Interviewer: What is the target, and where does the binder sit?

Designer: It is a DUF2147 domain-containing protein from Bacteroidota. The binder, an antibody Fv, covers a set of strands and neighboring loops that mix charged and hydrophobic side chains. All structures and binding effects here are model predictions, not experimental results.

Interviewer: The target sequence is: MKKVYLTLILLTITISNVVAQNTPSDKIVGLWMSQEKDGKIEIYKSNNKYFGKLIWGKTMYEADGVTSKKDDKNKDKNLRSRKLKDLIILTDFVYRDGVWDDGEIYDAYSGKTYSCTMKLTNGKLNIRGYIGISLLGRTAIWEKVK

The starting Fv, numbered sequentially along each chain, is: VH: QVQLQESGPGLVKPSETLSLTCTVSGFSVADSTGHWVRQAPGKGLEWLGVIFKKGKTAYNTPFTSRLTISVDTSKNQFSLKLSSVTAADTAVYYCARAIDFVIRHWGQGTLVTVSS VL: EIVLTQSPDFQSVTPKEKVTITCRASQSVNKYLHWYQQKPDQSPKLLIKHASELQSGIPSRFSGSGSGTDFTLTINSLEAEDAATYYCQQTYIVLNTFGQGTKLEIK

Predicted complex (target, then binder):
């Protein structure tokens, strides 16, 4: 008796959650691995905007393999002591017309922030930022991690 | 519906500052990328510059010393100022909105004539 | 700066014919090349983005191809309302540039 009622309640909750998660803009939420297998990011939603944090990077650790490197190239000296692990590197993206647009990407290697867009093509996440006059724009391809 | 409309003086004297506003509806300038493009009579399109959200700008090389692009979020407007104008600055001026770095929506354009 | 050179500058064309306009970039712009149509006394209109992506509401007789440095806009079976000036634009770098334009007139 109690077991059957609990199962029905869980099914109802599960059905409601599935309907709420069919929003096309939320398809990018989750874990993503770079195609080169040298970085992992987590994309999340906050206040109808999308953000991404650095979960793992091939060069993220010091020589000991366990100590996270610092954000030591940051233009703001007060931010230089923060760890690269869990650093928010994708900020303020807004979904419109099939694109996560008008966001920014922070490149901790150069300490520079670029205007950025994200787009899904065949289940792969394409992240493209503007590079300044002396640099070429790049598109990074990311694959969903389960 | 997205709309952009340029406004400002149609006649500007040489050596003065050309000043235009772009009033927009259907989107917020606070969350958008705005461009300015001009077209001299009988000539092609000339990209002037862009403003990203948070106020970062980039200008076409010939204009870096004379051009200012700005945003007023309280009025939902982009603005353009071009100082020290000459007759060569006579053109139709367009504001525009980009999506995915591509200009998708154009204003109607406004003719500015630089003449004594 | 990335210079875009269009060819031809001007072409007089007959309705129903196939028209090809080229855009050559001074360095690679990958796929970040876009095509606009501008009719007299009108604002430009986006036709094709990212070399080949036809925009909603644009007739299927328009197509784009290319990548890197060489790009083509094709109009299959030209119609009278296609008389206009066509511009390519690159957005590969933040310093955007337009081609000089190609004017099509109807014979």
């Amino acid at each position: 008796m109690k077991k059957v009622y609990l199962t029905l309640i869980l099914l109802t909750i599960t059905i409601s959650n599935v309907v709420a998660q069919n929003t096309p803009s939320d398809k990018i939420v989750g874990l993503w691995m770079s195609q080169e297998k040298d970085g992992k990011i987590e994309i999340y939603k906050s206040n109808n905007k999308y953000f991404g944090k650095l979960i793992w990077g091939k060069t993220m650790y010091e020589a000991d393999g366990v100590t996270s490197k610092k954000d030591d190239k940051n233009k703001d000296k007060n931010l230089r002591s923060r760890k690269l692990k869990d650093l928010i590197i994708l900020t303020d993206f807004v979904y419109r017309d099939g694109v996560w647009d008008d966001g920014e990407i922070y490149d901790a290697y150069s300490g520079k922030t670029y205007s950025c867009t994200m787009k899904l093509t065949n289940g792969k996440l394409n992240i493209r930022g503007y590079i300044g006059i002396s640099l070429l724009g790049r598109t990074a391809i990311w694959e969903k991690v389960k | 519906q997205v709309q952009l409309q340029e406004s400002g003086p149609g006649l500007v004297k040489p050596s003065e500052t050309l000043s235009l506003t772009c009033t927009v509806s259907g989107f917020s300038v606070a969350d958008s990328t705005g461009h300015w493009v001009r077209q001299a009579p009988g000539k092609g399109l000339e990209w002037l510059g862009v403003i990203f959200k948070k106020g970062k700008t980039a200008y076409n090389t010939p204009f870096t010393s004379r051009l200012t692009i700005s945003v007023d979020t309280s009025k939902n407007q982009f603005s353009l100022k071009l100082s020290s104008v000459t007759a060569a600055d006579t053109a139709v001026y367009y504001c525009a909105r980009a999506i995915d770095f591509v200009i998708r929506h154009w204003g109607q354009g406004t003719l500015v004539t630089v003449s004594s | 700066e990335i210079v875009l050179t269009q060819s031809p500058d001007f072409q007089s064309v007959t309705p129903k014919e196939k028209v090809t306009i080229t855009c050559r970039a001074s360095q690679s712009v990958n796929k970040y090349l876009h095509w606009y149509q501008q009719k007299p006394d009108q604002s430009p209109k986006l036709l094709i983005k990212h070399a080949s992506e036809l925009q909603s509401g644009i007739p299927s007789r328009f197509s784009g191809s290319g990548s890197g440095t060489d790009f083509t806009l094709t109009i299959n079976s030209l119609e009278a309302e296609d008389a206009a000036t066509y511009y390519c634009q690159q957005t590969y770098i933040v310093l955007n540039t337009f081609g000089q334009g190609t004017k099509l007139e109807i014979k």

What holds them together?

Designer: VH Phe101 lies across target Ser115, Cys116, Thr117, Arg128 and Tyr130, with VH Phe52 alongside. Polar VH residues meet target Lys49, Asp102 and Glu104, while VL reaches target Lys119, Arg128 and the loop around Leu136.

Interviewer: Round one pairs VH S32H with VL E53Y. What happens?

Designer: It is a predicted loss. VH Ser32 only grazes target Arg96 and Asp102, whereas VL Glu53 forms a salt bridge with target Lys119. Tyrosine cannot keep that bridge, but the variant has no reliable pose, and neither mutation is isolated.

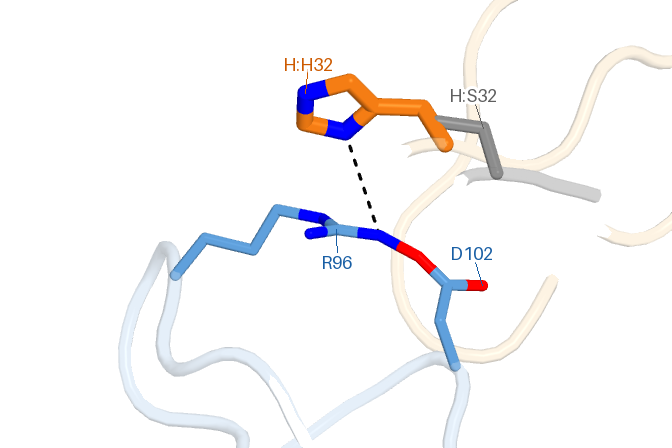
VH S32H near target Arg96 and Asp102, with the old side chain gray, the new one orange and target residues blue. In every panel, a dashed line is a polar contact in that particular model; the discussion ignores those that don't recur across predictions.

Interviewer: What about VL Y92V?

Designer: It is computed to be favorable and becomes the incumbent, the design that further mutations build on. The tyrosine rests against target Leu136 and makes a backbone hydrogen bond to target Arg128; valine hardly reaches the surface. VH Asp31 gains contact with target Val94, while the bridge to target Lys119 disappears. These contacts do not readily explain the gain.

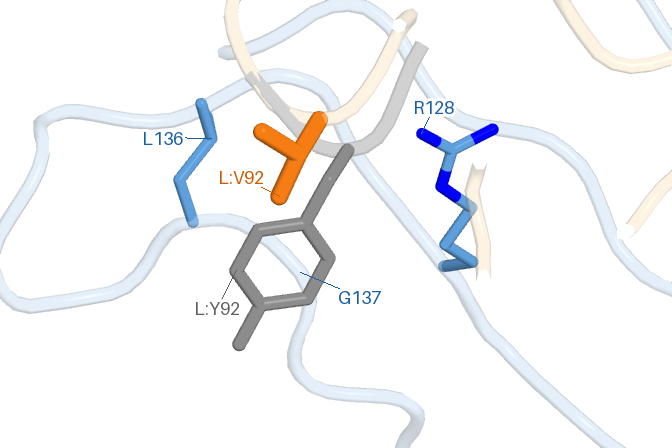
VL Y92V beside target Arg128, Leu136 and Gly137.

Interviewer: And VH K53R with VH F101Q?

Designer: The modelled interaction gets much weaker, with no dependable placement. VH Lys53 hydrogen-bonds to the backbone of target Asp92 and Asp102, and VH Phe101 covers the strands. Polar glutamine probably replaces that ring poorly, though arginine may also disturb the fit.

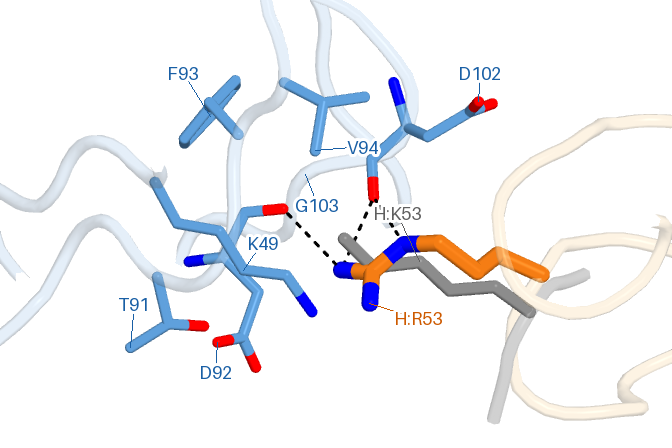
VH K53R among target Lys49, Asp92 and Asp102.

Interviewer: How do VH T33D and VL N96L fare?

Designer: They bring a large predicted loss. VH Thr33 hydrogen-bonds to target Asp102 through both backbone and side chain, and VL Asn96 just brushes target Tyr130. The new pose is uncertain, but repulsion between neighboring aspartates is a plausible cause.

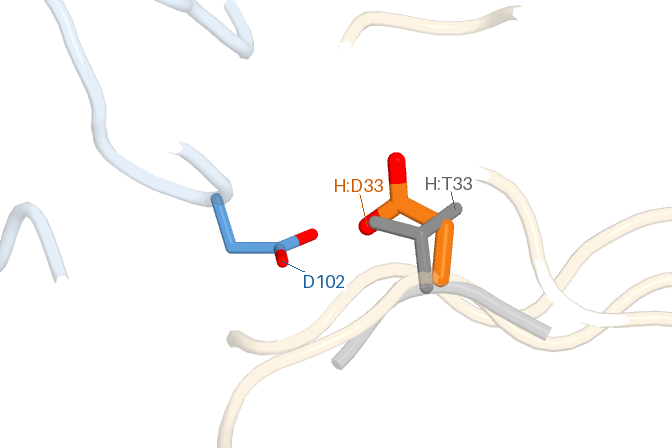
VH T33D near target Asp102, with the variant laid onto the earlier design's pose.

Interviewer: Round five combines VH D31E and VH K56N.

Designer: That variant is predicted to bind far more weakly. VH Asp31 bridges to target Lys49, touches target Val94 and bonds through its backbone to target Arg96; VH Lys56 makes little contact. Glutamate keeps the charge but may be too long, although no trustworthy pose confirms this.

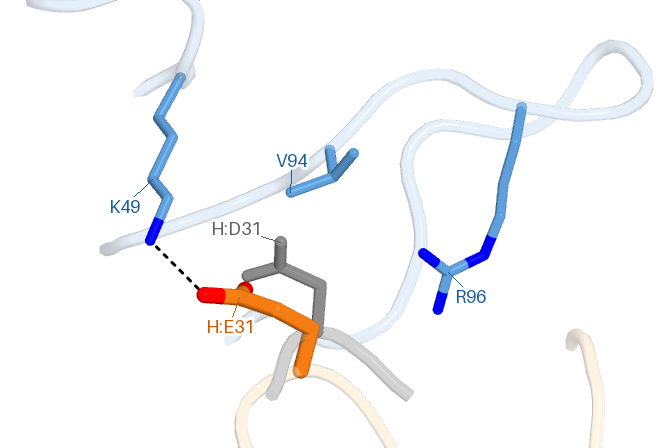
VH D31E with target Lys49, Val94 and Arg96.

Interviewer: What does VH F101Y do alone?

Designer: It is computed to be strongly unfavorable, and the complex cannot be placed with confidence. Phenylalanine fits against target residues 115 to 117 and 128 to 130. Tyrosine adds only a hydroxyl, suggesting that this patch lacks either room or a hydrogen-bond partner for it.

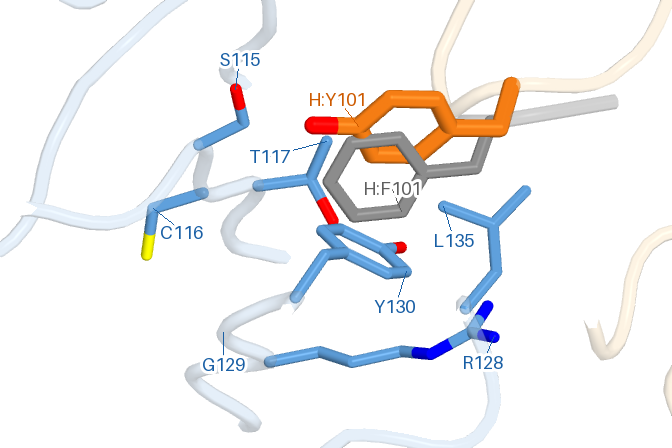
VH F101Y against target Ser115, Cys116, Thr117, Arg128 and Tyr130.

Interviewer: Next come VH D100G and VL V92E.

Designer: The modelled interaction gets stronger, and both carry forward. VH Gly100 keeps the aspartate's backbone hydrogen bond to target Asp101. Where valine made little contact, VL Glu92 forms a salt bridge with target Arg128 and backbone hydrogen bonds to it and target Gly137. The bridge to target Lys119 returns, and the VL backbone gains bonds to target Tyr130 and Leu135. Charge pairing likely helps, though glycine may contribute too.

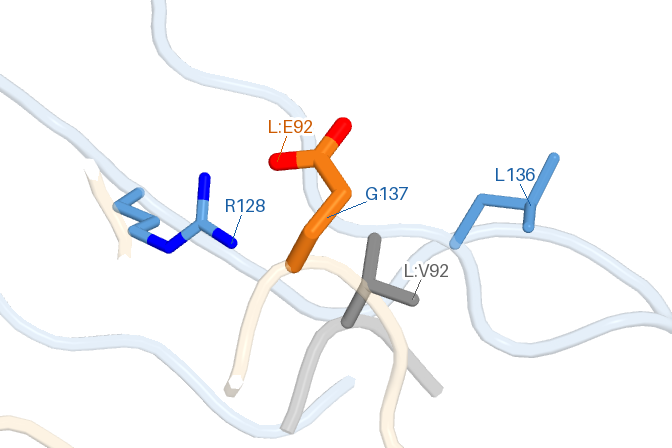
VL V92E beside target Arg128, Leu136 and Gly137.

Interviewer: What of VH G100D with VL I93R?

Designer: The predicted loss is large. The restored VH aspartate adds contacts with target Val99, Thr117 and Lys119. However, VL Arg93 gives up isoleucine's packing against target Leu136, and VL Glu92 loses its links to target Arg128 and Gly137. The local gains apparently cannot offset the disruption in VL.

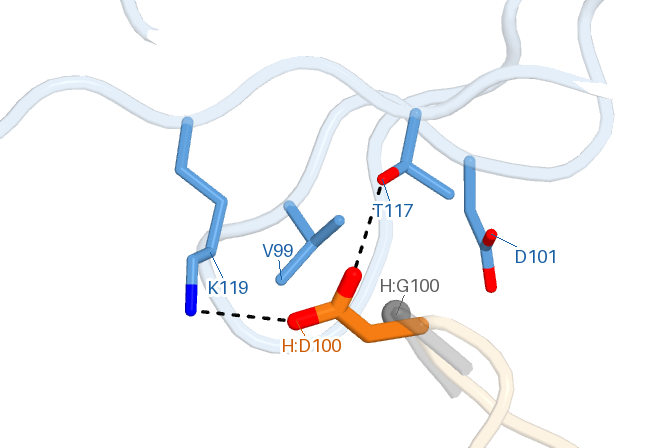
VH G100D with target Val99, Asp101, Thr117 and Lys119.

Interviewer: Round nine brings VH F52W and VH I99L.

Designer: Binding is predicted to be much weaker. VH Phe52 sits against target Ser115 and Tyr130, and VH Ile99 against target Asp97. A bigger ring or different branching could spoil the fit, but without a credible pose the cause stays open.

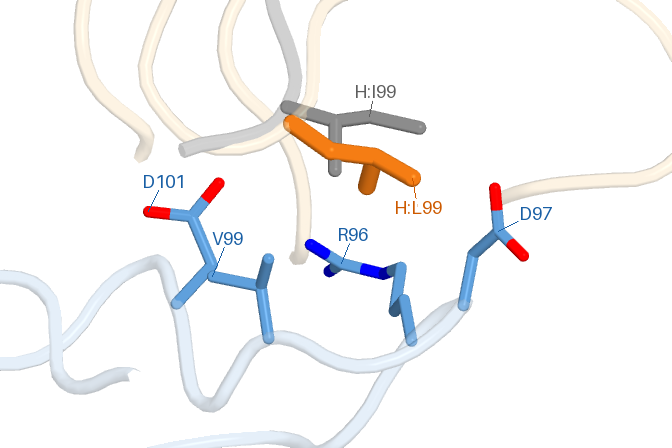
VH I99L near target Arg96, Asp97 and Val99.

Interviewer: And VL T91N together with VL I93S?

Designer: This pair is predicted to bind more tightly and joins the incumbent. VL Ser93 trades packing against target Leu136 for a hydrogen bond to the backbone of target Leu135. VL Asn91 keeps threonine's backbone bond to target Tyr130, although VL positions 91 and 92 lose theirs to target Arg128. A small polar residue may suit the target loop's backbone, but the credit cannot be divided.

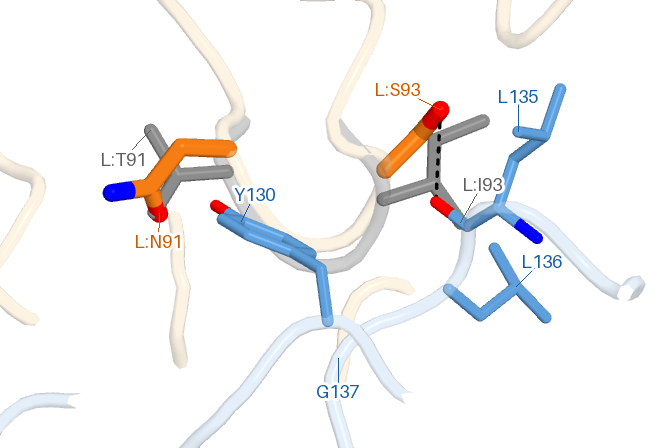
VL I93S and T91N beside target Tyr130, Leu135 and Leu136.

Interviewer: How does VL Y32S turn out?

Designer: It is computed to be unfavorable. Tyrosine lies along target Arg128 and hydrogen-bonds to it and target Thr139; serine scarcely reaches the arginine. VL Asn91 gains a backbone bond there, but a salt bridge between VH Lys56 and target Glu104 is lost. The tyrosine's reach seems to matter.

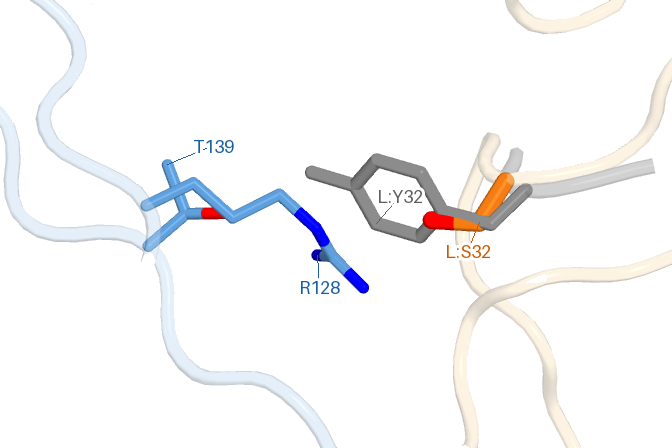
VL Y32S with target Arg128 and Thr139.

Interviewer: Round twelve has VH G100R and VL Y32N.

Designer: The modelled interaction weakens sharply, leaving no convincing pose. Arginine adds bulk and positive charge where glycine offers just a backbone bond to target Asp101. Asparagine is probably too short to reproduce tyrosine's contacts with target Arg128 and Thr139. Either could hurt.

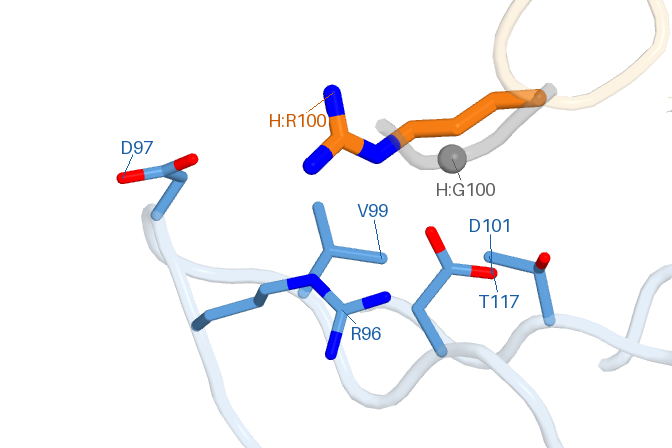
VH G100R near target Arg96, Val99 and Asp101.

Interviewer: What follows from VL V94A?

Designer: Predicted binding is essentially unchanged, so the incumbent keeps valine. Both residues touch target Tyr130 and Leu135 and bond backbone to backbone with the latter. VH Phe101 loses contact with target Gly129, but valine's extra bulk appears dispensable.

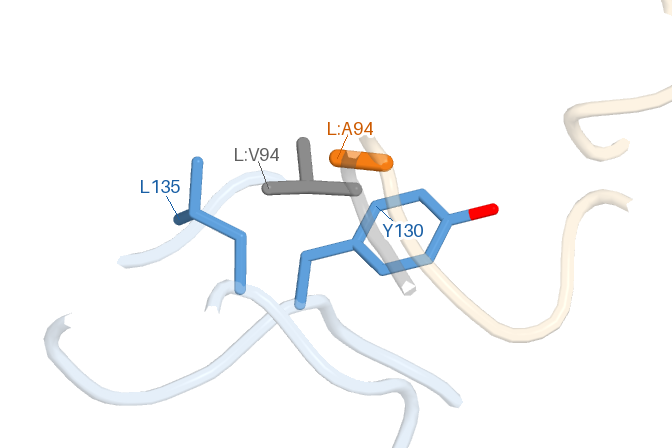
VL V94A against target Tyr130 and Leu135.

Interviewer: And VH S32T with VL S93M?

Designer: Together they give a large predicted loss. Methionine exchanges serine's bond to target Leu135 for packing against target Leu136. VH Thr32, like serine, only skims target Asp102, yet its neighbors VH Asp31 and Thr33 lose their hydrogen bonds to target Arg96 and Asp102. The damage could come from either chain.

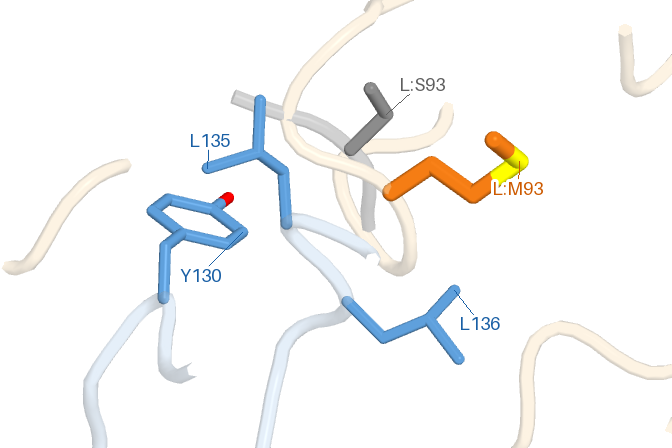
VL S93M beside target Tyr130, Leu135 and Leu136.

Interviewer: Round fifteen pairs VH K54Y with VH F101T.

Designer: The pair is computed to be highly unfavorable, and its placement is unresolved. Tyrosine cannot reproduce the salt bridge from VH Lys54 to target Glu104, and threonine is presumably too small to cover the strands as phenylalanine does.

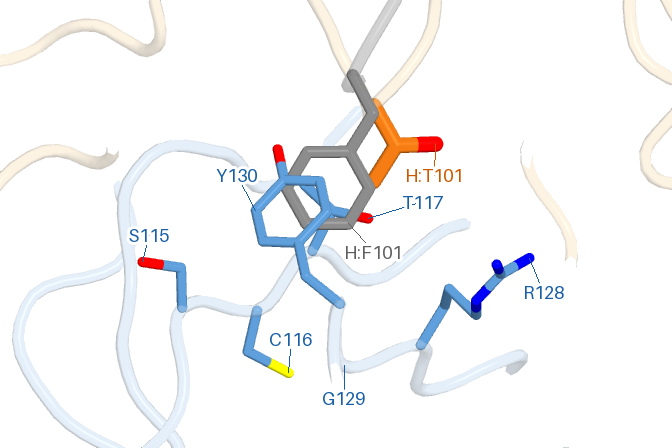
VH F101T against target Ser115, Thr117, Arg128 and Tyr130.

Interviewer: What about VL Y32I?

Designer: It is predicted to bind more weakly. Isoleucine still leans on target Arg128 but loses tyrosine's hydrogen bonds to it and target Thr139. New bonds from VL Asn91 to target Arg128 and Tyr130 do not make up the difference. Alongside the serine result, this suggests the position needs packing and hydrogen bonding together.

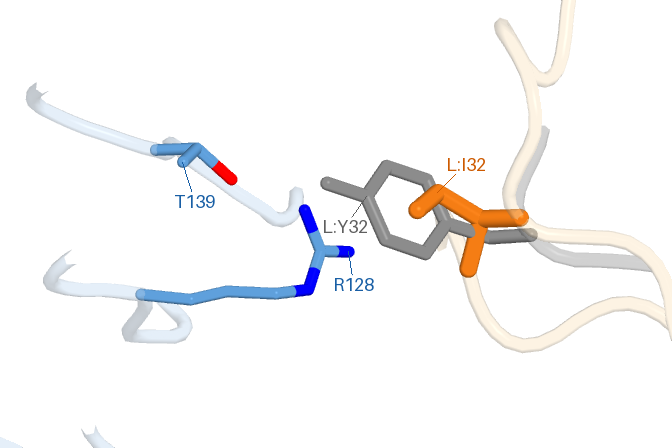
VL Y32I with target Arg128 and Thr139.

Interviewer: And VH I99Y with VH G100Y?

Designer: The modelled interaction gets far weaker. In the incumbent, VH Ile99 rests against target Arg96, and VH Gly100 bonds through its backbone to target Asp101. Adjacent aromatic rings may crowd this spot, though there is no reliable pose to show it.

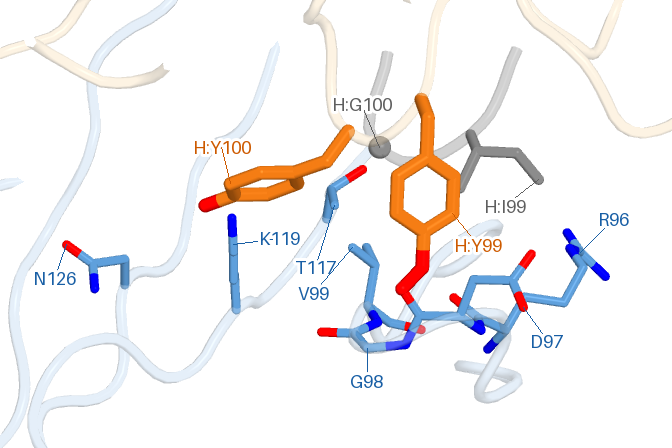
VH I99Y and G100Y near target Arg96, Asp97, Val99 and Lys119.

Interviewer: Which design comes out best overall?

Designer: The one from round ten, carrying VH D100G and VL T91N, Y92E and I93S relative to the start. It is predicted to bind far more tightly than the starting Fv, with a confidently modelled interface.

Its sequence is: VH: QVQLQESGPGLVKPSETLSLTCTVSGFSVADSTGHWVRQAPGKGLEWLGVIFKKGKTAYNTPFTSRLTISVDTSKNQFSLKLSSVTAADTAVYYCARAIGFVIRHWGQGTLVTVSS VL: EIVLTQSPDFQSVTPKEKVTITCRASQSVNKYLHWYQQKPDQSPKLLIKHASELQSGIPSRFSGSGSGTDFTLTINSLEAEDAATYYCQQNESVLNTFGQGTKLEIK

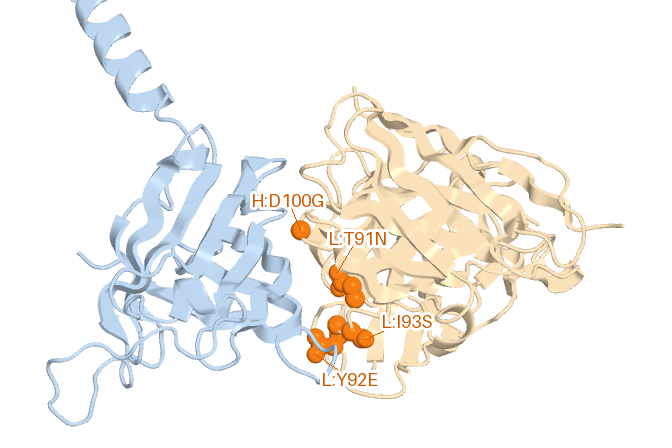
The whole final complex, with the target pale blue, the binder pale orange and side chains that differ from the start as orange spheres.

Interviewer: So what does this target want from a binder?

Designer: The predictions favor phenylalanine at VH 101 against the strands, where even tyrosine fails to substitute, with VH Phe52 beside it. Around target Arg128, they favor tyrosine at VL 32 and an acidic residue at VL 92. Near target Leu135, backbone hydrogen bonding appears more useful than bulk, with serine at VL 93 and either valine or alanine at VL 94.

The favored design also pairs VH Asp31 with target Lys49, VH Thr33 and Lys53 with target Asp102, VH Lys54 and Lys56 with target Glu104, and VL Glu53 with target Lys119.

The predictions argue most directly against replacing VH Phe101 or VL Tyr32. Less certainly, because the evidence comes from paired mutations, they discourage an acid facing target Asp102, long side chains at VL 93, and extra bulk at VH 52, 99 or 100.